# A nanobody on the strand and helix of a PqqD family protein

The surface this nanobody covers has an exposed strand edge and, beside it, a largely hydrophobic helix face. It belongs to a PqqD family protein from Anaerovibrio. Every structure and binding effect described here is computed, and none is measured.

Target sequence: MLKPKNIFDLAYARNPAISWRQDEEGLVELTVENKGFFNRLVQKVFNRPAISYIKLDAIGSLVWLQLGQKDDVLSISEAVKEKFGQEAEPLLQRLGQFFNIMEQHQLIIRK

Starting nanobody: EVQLVESGGGVVQPGGSLRLSCVASRISVGTIKIAWYRQTPGNQRDWLATIALGNIELYADSVKGRFTVSRDNAKNTVYLQMNSLRPEDTALYYCRDLTNNYWGQGTLVTVSS

Structure prediction before any mutation:
Amino acid sequence: MLKPKNIFDLAYARNPAISWRQDEEGLVELTVENKGFFNRLVQKVFNRPAISYIKLDAIGSLVWLQLGQKDDVLSISEAVKEKFGQEAEPLLQRLGQFFNIMEQHQLIIRK
Amino acid sequence: EVQLVESGGGVVQPGGSLRLSCVASRISVGTIKIAWYRQTPGNQRDWLATIALGNIELYADSVKGRFTVSRDNAKNTVYLQMNSLRPEDTALYYCRDLTNNYWGQGTLVTVSS
Repeated sequence: MLKPKNIFDLAYARNPAISWRQDEEGLVELTVENKGFFNRLVQKVFNRPAISYIKLDAIGSLVWLQLGQKDDVLSISEAVKEKFGQEAEPLLQRLGQFFNIMEQHQLIIRK
Repeated sequence: EVQLVESGGGVVQPGGSLRLSCVASRISVGTIKIAWYRQTPGNQRDWLATIALGNIELYADSVKGRFTVSRDNAKNTVYLQMNSLRPEDTALYYCRDLTNNYWGQGTLVTVSS
């Protein structure tokens, strides 16, 4: 399947290689570090940035936190709707964009 | 054609703050990925930050904790809030539509005592 038609059929897990924390306001910050000898060698040879720092908004932070407890997008969408209501609309489109970008950057892994 | 216009550059002392604006026309900033770059003379443009779909913010290590990218869909504008500025932040700053590959014209930031 090149592209699923309905995101609610999908499940994801956090990439365990991603370090993360919550800031003072409870928003999630992700760190993607190029640690290890091989990754450092590649960075030096190709003059690439060492670390990417990623920050999520309130809705994205909730999604990230929910991924620690559940993996299916439908259940996560219900938690988002419960907490944010109309602020999260259009929910399917916004969650689709969020999961797409997170997967594209290997921050989450499709199950 | 998409147009991006940066503004908000100027002269600021070290430790100061500045907010850059990138106003888009003929496209909604809510539908694209927009990034900030900077360039010093004789060097390539360096990527600093991206605001992606889903309000995901991506940062280069060099600006972590000091710069914040954000989006205001109502004003069709992307911002770069720059705090704790240093002389080495002196550069020409550009916004770029990563989705359609358009550049703004740049706004100059000078950090000098």

Numbering runs sequentially along each chain, without an antibody scheme, and substitutions always refer to the binder. At the start, the binder's CDR2 loop pairs backbone to backbone with target Tyr53 and Lys55. Binder Ile56 lies against a hydrophobic patch formed by target Leu56, Phe98, Ile101 and Met102. This design is the first lead.

## CDR2 along the target strand

What does A52Y/E57T do in CDR2?

Result: It is predicted to be very harmful. Binder Ala52 grazed target Ile101, and binder Glu57 paired with target Lys55. The variant has no reliable placement, so its contacts cannot explain the loss.

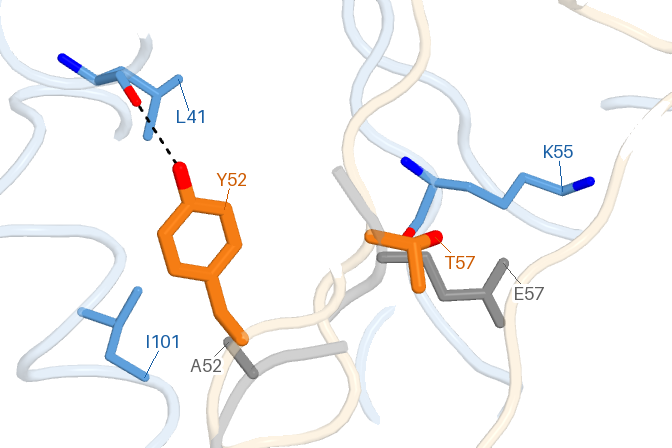
A52Y/E57T near target Leu41, Lys55 and Ile101, with old side chains gray, new ones orange and target residues blue. The close-ups each come from a single predicted structure, whose polar contacts are dashed; only those that persist from model to model count as bonds in the text.

How does A52P/I56K/L58F fare?

Result: It is expected to be a much weaker binder, with an uncertain pose. Lysine brings charge to the hydrophobic patch, which is probably costly. Proline also constrains the loop, and phenylalanine replaces a leucine resting on target Ile54 and His105, so blame cannot be assigned.

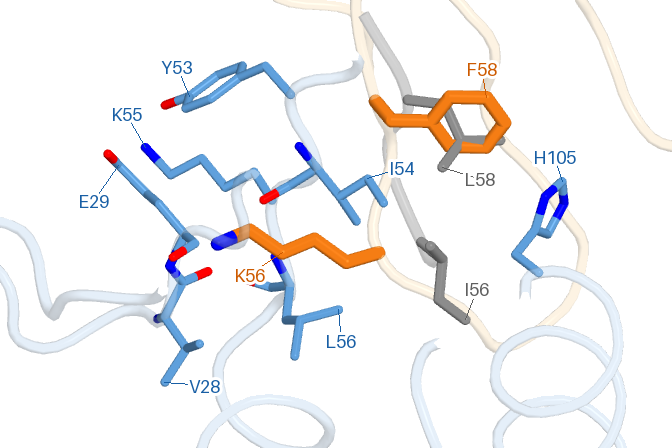
I56K/L58F, laid onto the earlier pose, near target Ile54, Leu56 and His105.

What follows from N55Y/L58Q/Y59D?

Result: The combination is computed to be strongly unfavorable. Binder Asn55 hydrogen-bonded to target Asp57, while binder Leu58 and Tyr59 lay against the strand. No clear pose emerges, plausibly because that polar partner and both greasy surfaces are replaced together.

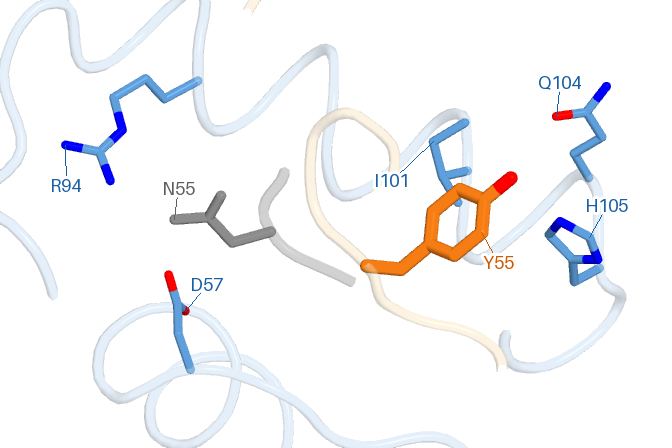
N55Y, laid onto the earlier pose, near target Asp57 and Arg94.

## From the CDR2 turn to the strand edge

Does G54M/N55S suit the turn of CDR2?

Result: It is predicted to be highly deleterious, and docking becomes uncertain. Binder Gly54 sat lightly against target Asp57, Gln97 and Phe98. Methionine may be too long there, or serine too short to replace asparagine's hydrogen bond.

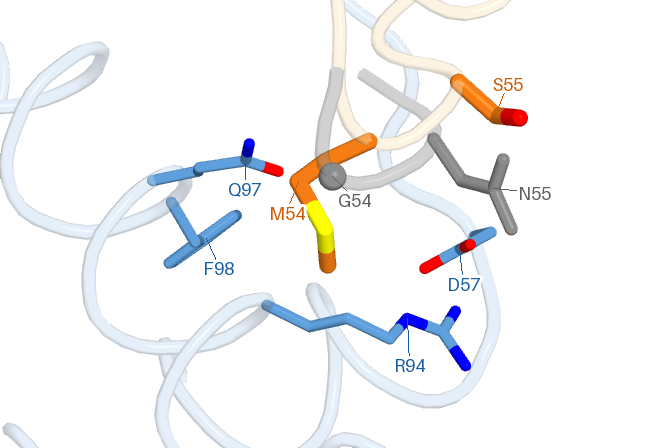
G54M/N55S near target Asp57, Gln97 and Phe98.

What happens with I56F/E57Q/Y59A?

Result: The prediction is severely damaging, with no settled pose. Phenylalanine keeps binder position 56 hydrophobic but may fit the patch poorly. Alanine also removes the ring that lay against target Tyr53, and glutamine removes a charge beside target Lys55.

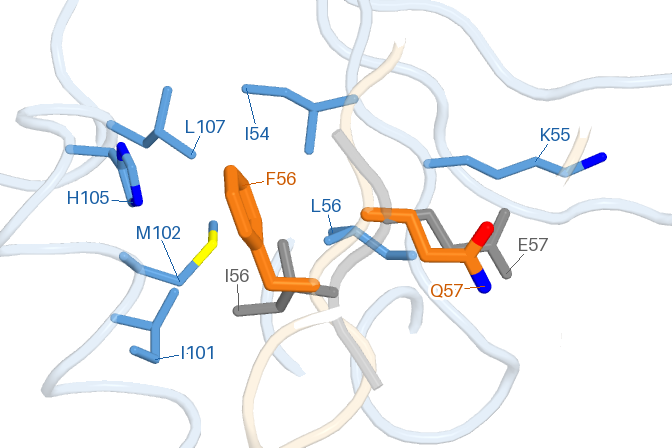
I56F/E57Q, laid onto the earlier pose, near target Lys55, Leu56 and Met102.

How does the strand edge take E57T/L58A?

Result: This design is expected to be a stronger binder and becomes the current lead. Binder Thr57 keeps the backbone bond to target Lys55, and threonine generally suits strands. Binder Ala58 only brushes the target, giving up leucine's packing against Ile54 and His105.

The pose shifts. Binder Tyr59 stops stacking against target Tyr53, but framework Trp47 meets target Val42 and Pro49, and binder Thr50 bonds to the backbone of target Leu41. The smaller side chains may allow this reseating.

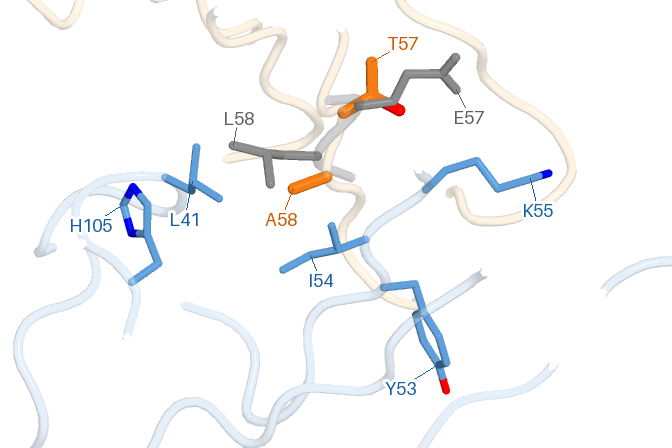
E57T/L58A near target Ile54, Lys55 and His105.

What about Y59T/R96S, spanning CDR2 and CDR3?

Result: The pair is predicted to be harmful. Binder Thr59 preserves the backbone bond to target Tyr53, but Ser96 loses arginine's contact with target Gln43, and binder Thr50 loses packing against target Leu41. New hydrogen bonds from binder Tyr37 to the backbone of target Gln43 and Lys44 apparently do not compensate.

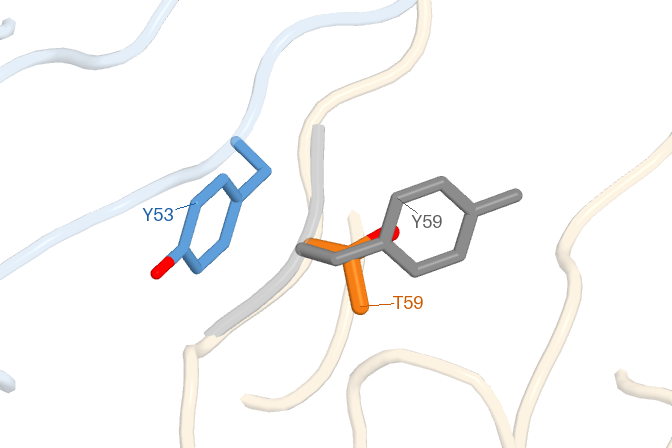
Y59T beside target Tyr53.

## The helix face and its borders

What comes of A52P/A58G?

Result: It is computed to be very unfavorable, without a dependable pose. Both binder alanines touched the target only lightly, so the backbone may be the cause: proline restricts it, and glycine loosens it.

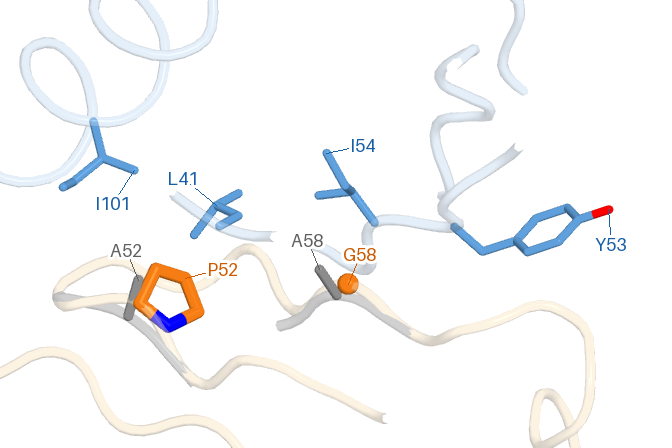
A52P/A58G, laid onto the earlier pose, near target Tyr53, Ile54 and Ile101.

Where does T31S/G54A, in CDR1 and CDR2, leave the design?

Result: It is predicted to be beneficial, and both substitutions enter the current lead. Binder Ala54 nestles against target Gln97 and Phe98, which glycine only skimmed. Binder position 31 makes no lasting contact before or after. The added methyl is thus the likelier cause, though it is not tested alone.

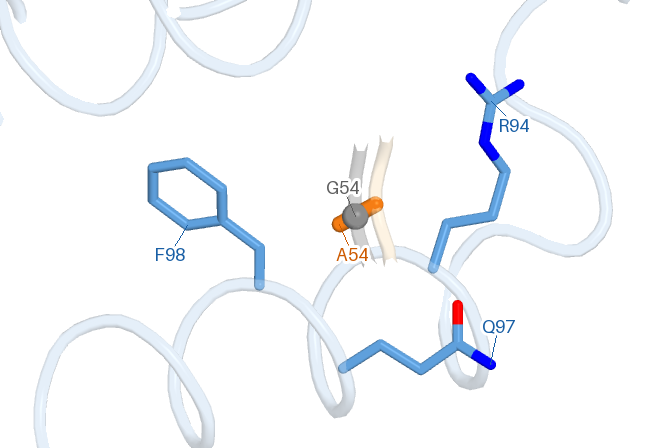
G54A near target Arg94, Gln97 and Phe98.

What is the effect of L53S/T57S?

Result: A much weaker binder is expected, and its placement is unclear. Binder Leu53 covered target Gln97 and Ile101, which a small, polar serine probably cannot do. At binder position 57, serine lacks the branching that may steady the pairing with target Lys55.

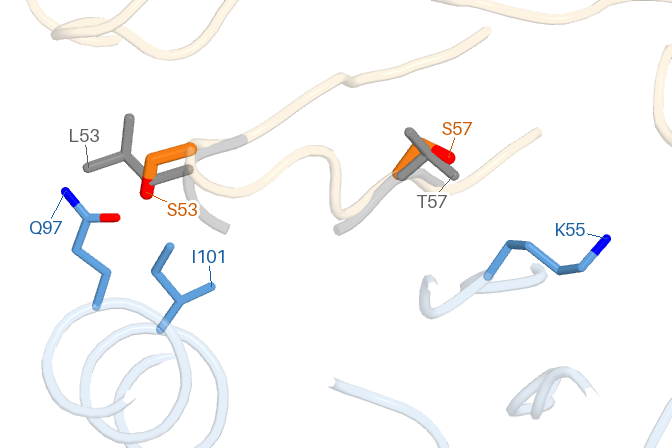
L53S/T57S, laid onto the earlier pose, near target Lys55, Gln97 and Ile101.

And L53F/T57K, at the same positions?

Result: This design is predicted to be strongly deleterious. Binder Phe53 keeps target Ile101 but loses Gln97. Binder Lys57 retains the backbone pairing, yet puts a positive charge near target Lys55, which may repel it. Binder Tyr59 gains contact with that target lysine, apparently to little benefit.

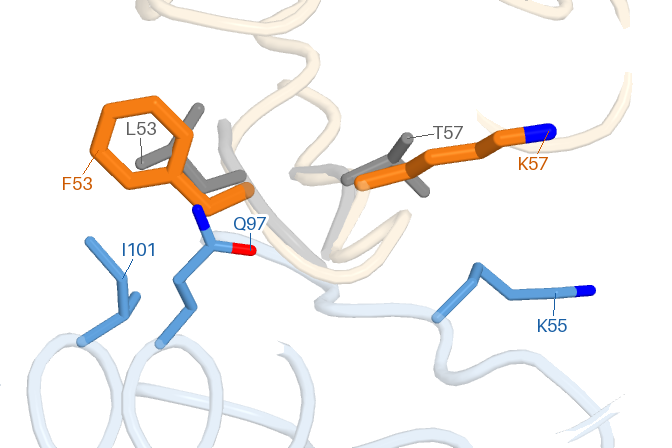
L53F/T57K near target Lys55, Gln97 and Ile101.

## Around the hydrophobic patch

How does CDR2 respond to N55P/Y59F?

Result: The change is predicted to be very damaging, leaving the pose unresolved. Proline cannot reproduce the hydrogen bond from binder Asn55 to target Asp57. Phenylalanine could in principle keep the backbone bond to target Tyr53, so proline is the more likely culprit.

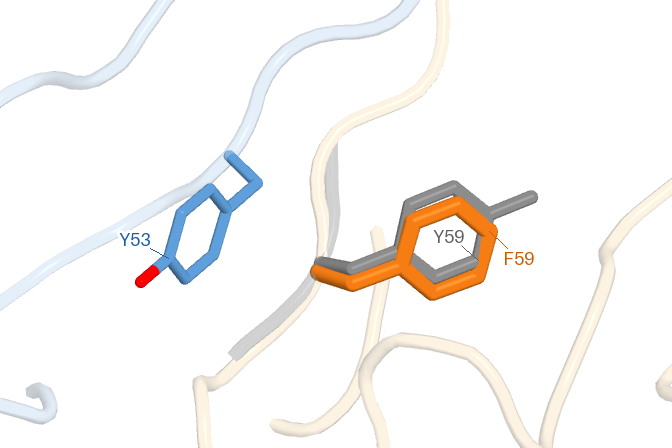
Y59F, laid onto the earlier pose, beside target Tyr53.

What does I56P/A58S bring?

Result: It is computed to be highly unfavorable, with no trustworthy pose. Proline removes isoleucine's reach into the patch and may distort the neighboring strand pairing. Serine adds polarity where binder Ala58 brushed target Tyr53 and Ile54.

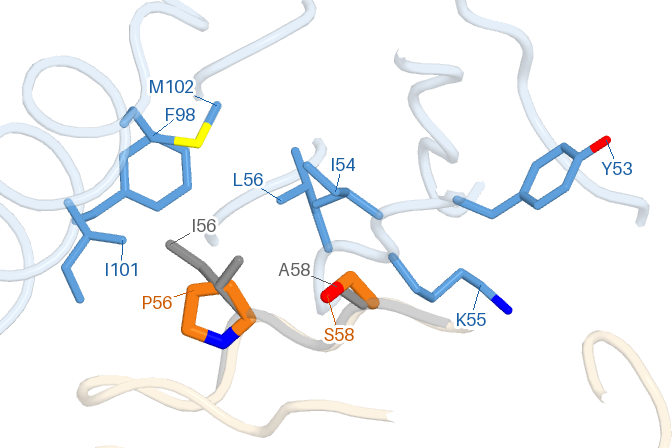
I56P/A58S, laid onto the earlier pose, near target Ile54, Leu56 and Phe98.

How does L53Y/I56M compare with the current lead?

Result: It is expected to bind far more weakly, and no convincing pose is found. Both original side chains contacted target Ile101. Their replacements still offer nonpolar surface, which suggests that shape matters as well as hydrophobicity.

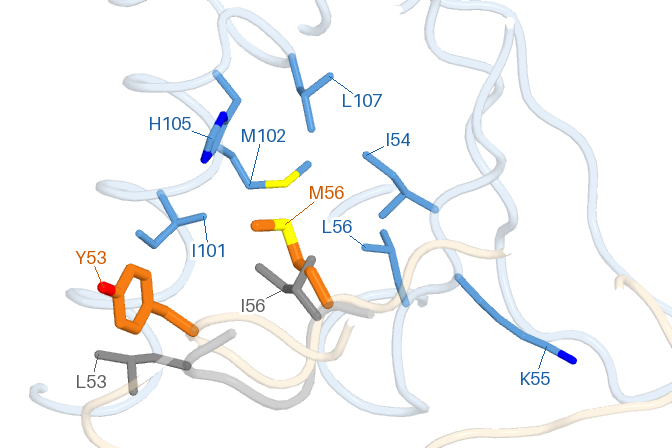
L53Y/I56M near target Leu56, Ile101 and Met102.

What happens when A54Y/A58W replaces two alanines?

Result: The pair is predicted to be very harmful. Binder Tyr54 hydrogen-bonds to target Gln97 and contacts Ile101, Trp58 reaches target Ile54 and His105, and binder Asp61 bonds to target Tyr53. However, position 54 leaves target Phe98, binder Leu53 loses its helix contacts, and Asn55 loses its bond to target Asp57. The new bulk seems to displace more valuable interactions.

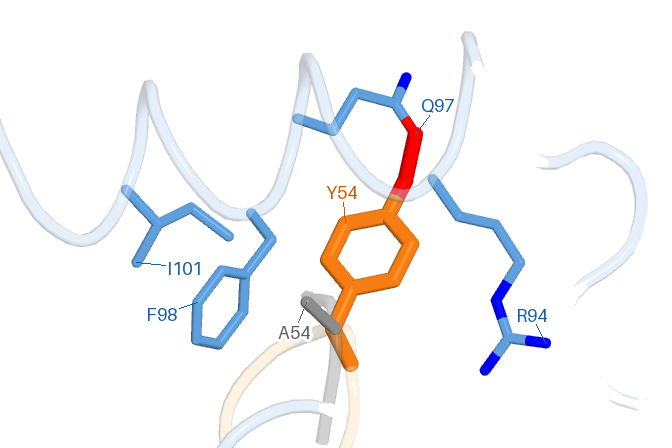
A54Y near target Gln97, Phe98 and Ile101.

How does N55S/I56T perform?

Result: It is predicted to be strongly deleterious, with an uncertain pose. Threonine keeps isoleucine's branching but offers the patch less hydrophobic surface, and serine may fall short of target Asp57. Either could account for the loss.

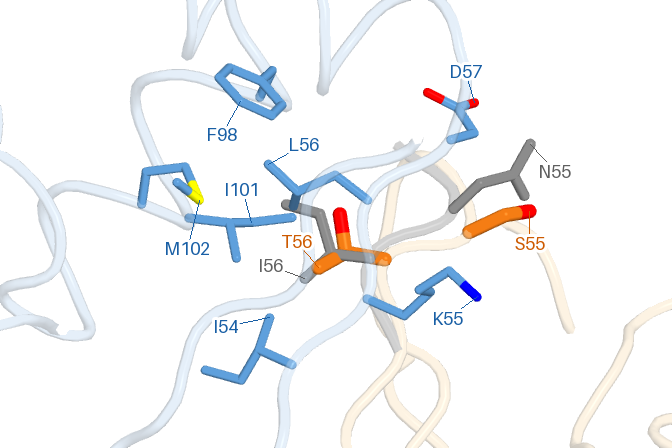
N55S/I56T, laid onto the earlier pose, near target Leu56, Asp57 and Phe98.

What does K33N/A52Y/T99D do across the three CDRs?

Result: It is predicted to be advantageous and becomes the current lead. Binder Tyr52 lies against target Ile101 and His105, where alanine only grazed Ile101. Binder position 33 trades a faint contact with His105 for one with Ile101, and position 99 still has no steady contact. In the framework, binder Arg45 gains a backbone bond to target Asn47, and Trp103 meets target Phe46.

No substitution is isolated here. A52Y also appeared in the unfavorable A52Y/E57T, so its effect seems to depend on context. Perhaps L58A left room near target His105.

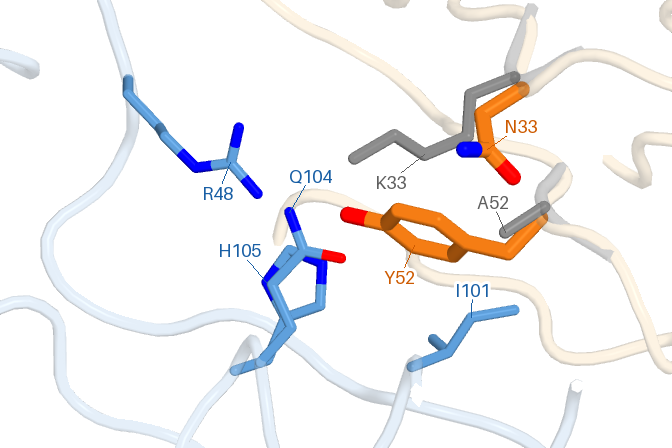
K33N/A52Y near target Ile101, Gln104 and His105.

## The complete interface

The best design overall carries T31S/K33N/A52Y/G54A/E57T/L58A/T99D. It is expected to be a much stronger binder than the start, and its interface is modelled with confidence.

Final nanobody: EVQLVESGGGVVQPGGSLRLSCVASRISVGSINIAWYRQTPGNQRDWLATIYLANITAYADSVKGRFTVSRDNAKNTVYLQMNSLRPEDTALYYCRDLDNNYWGQGTLVTVSS

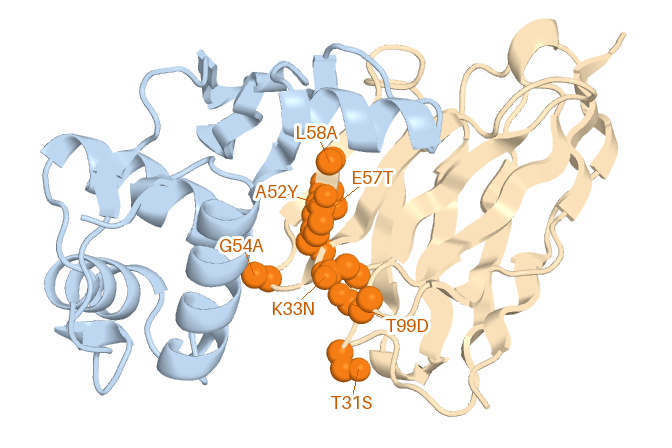
The final complex, with the target pale blue, the binder pale orange and side chains that differ from the start as orange spheres.

## What this target wants

The predictions favor a CDR2 that pairs with the target strand while covering the helix. Binder Thr57 and Tyr59 supply backbone bonds to target Lys55 and Tyr53. Branched, hydrophobic Ile56 fills the patch, Leu53 covers target Gln97 and Ile101, and polar Asn55 bonds to target Asp57. Alanine suits binder positions 54 and 58, and in that setting an aromatic Tyr52 can reach target His105.

The favored pose also extends beyond CDR2. Binder Tyr37, Arg96 and Trp103 gather around target Phe46, binder residues 45 to 47 hydrogen-bond to target Asn47, and binder Lys64 forms a salt bridge with target Glu29.

The predictions disfavor proline in CDR2, bulk at binder position 54, and replacing Leu53, Asn55, Ile56 or Tyr59. Because substitutions always came in groups, these are patterns rather than verdicts on single residues.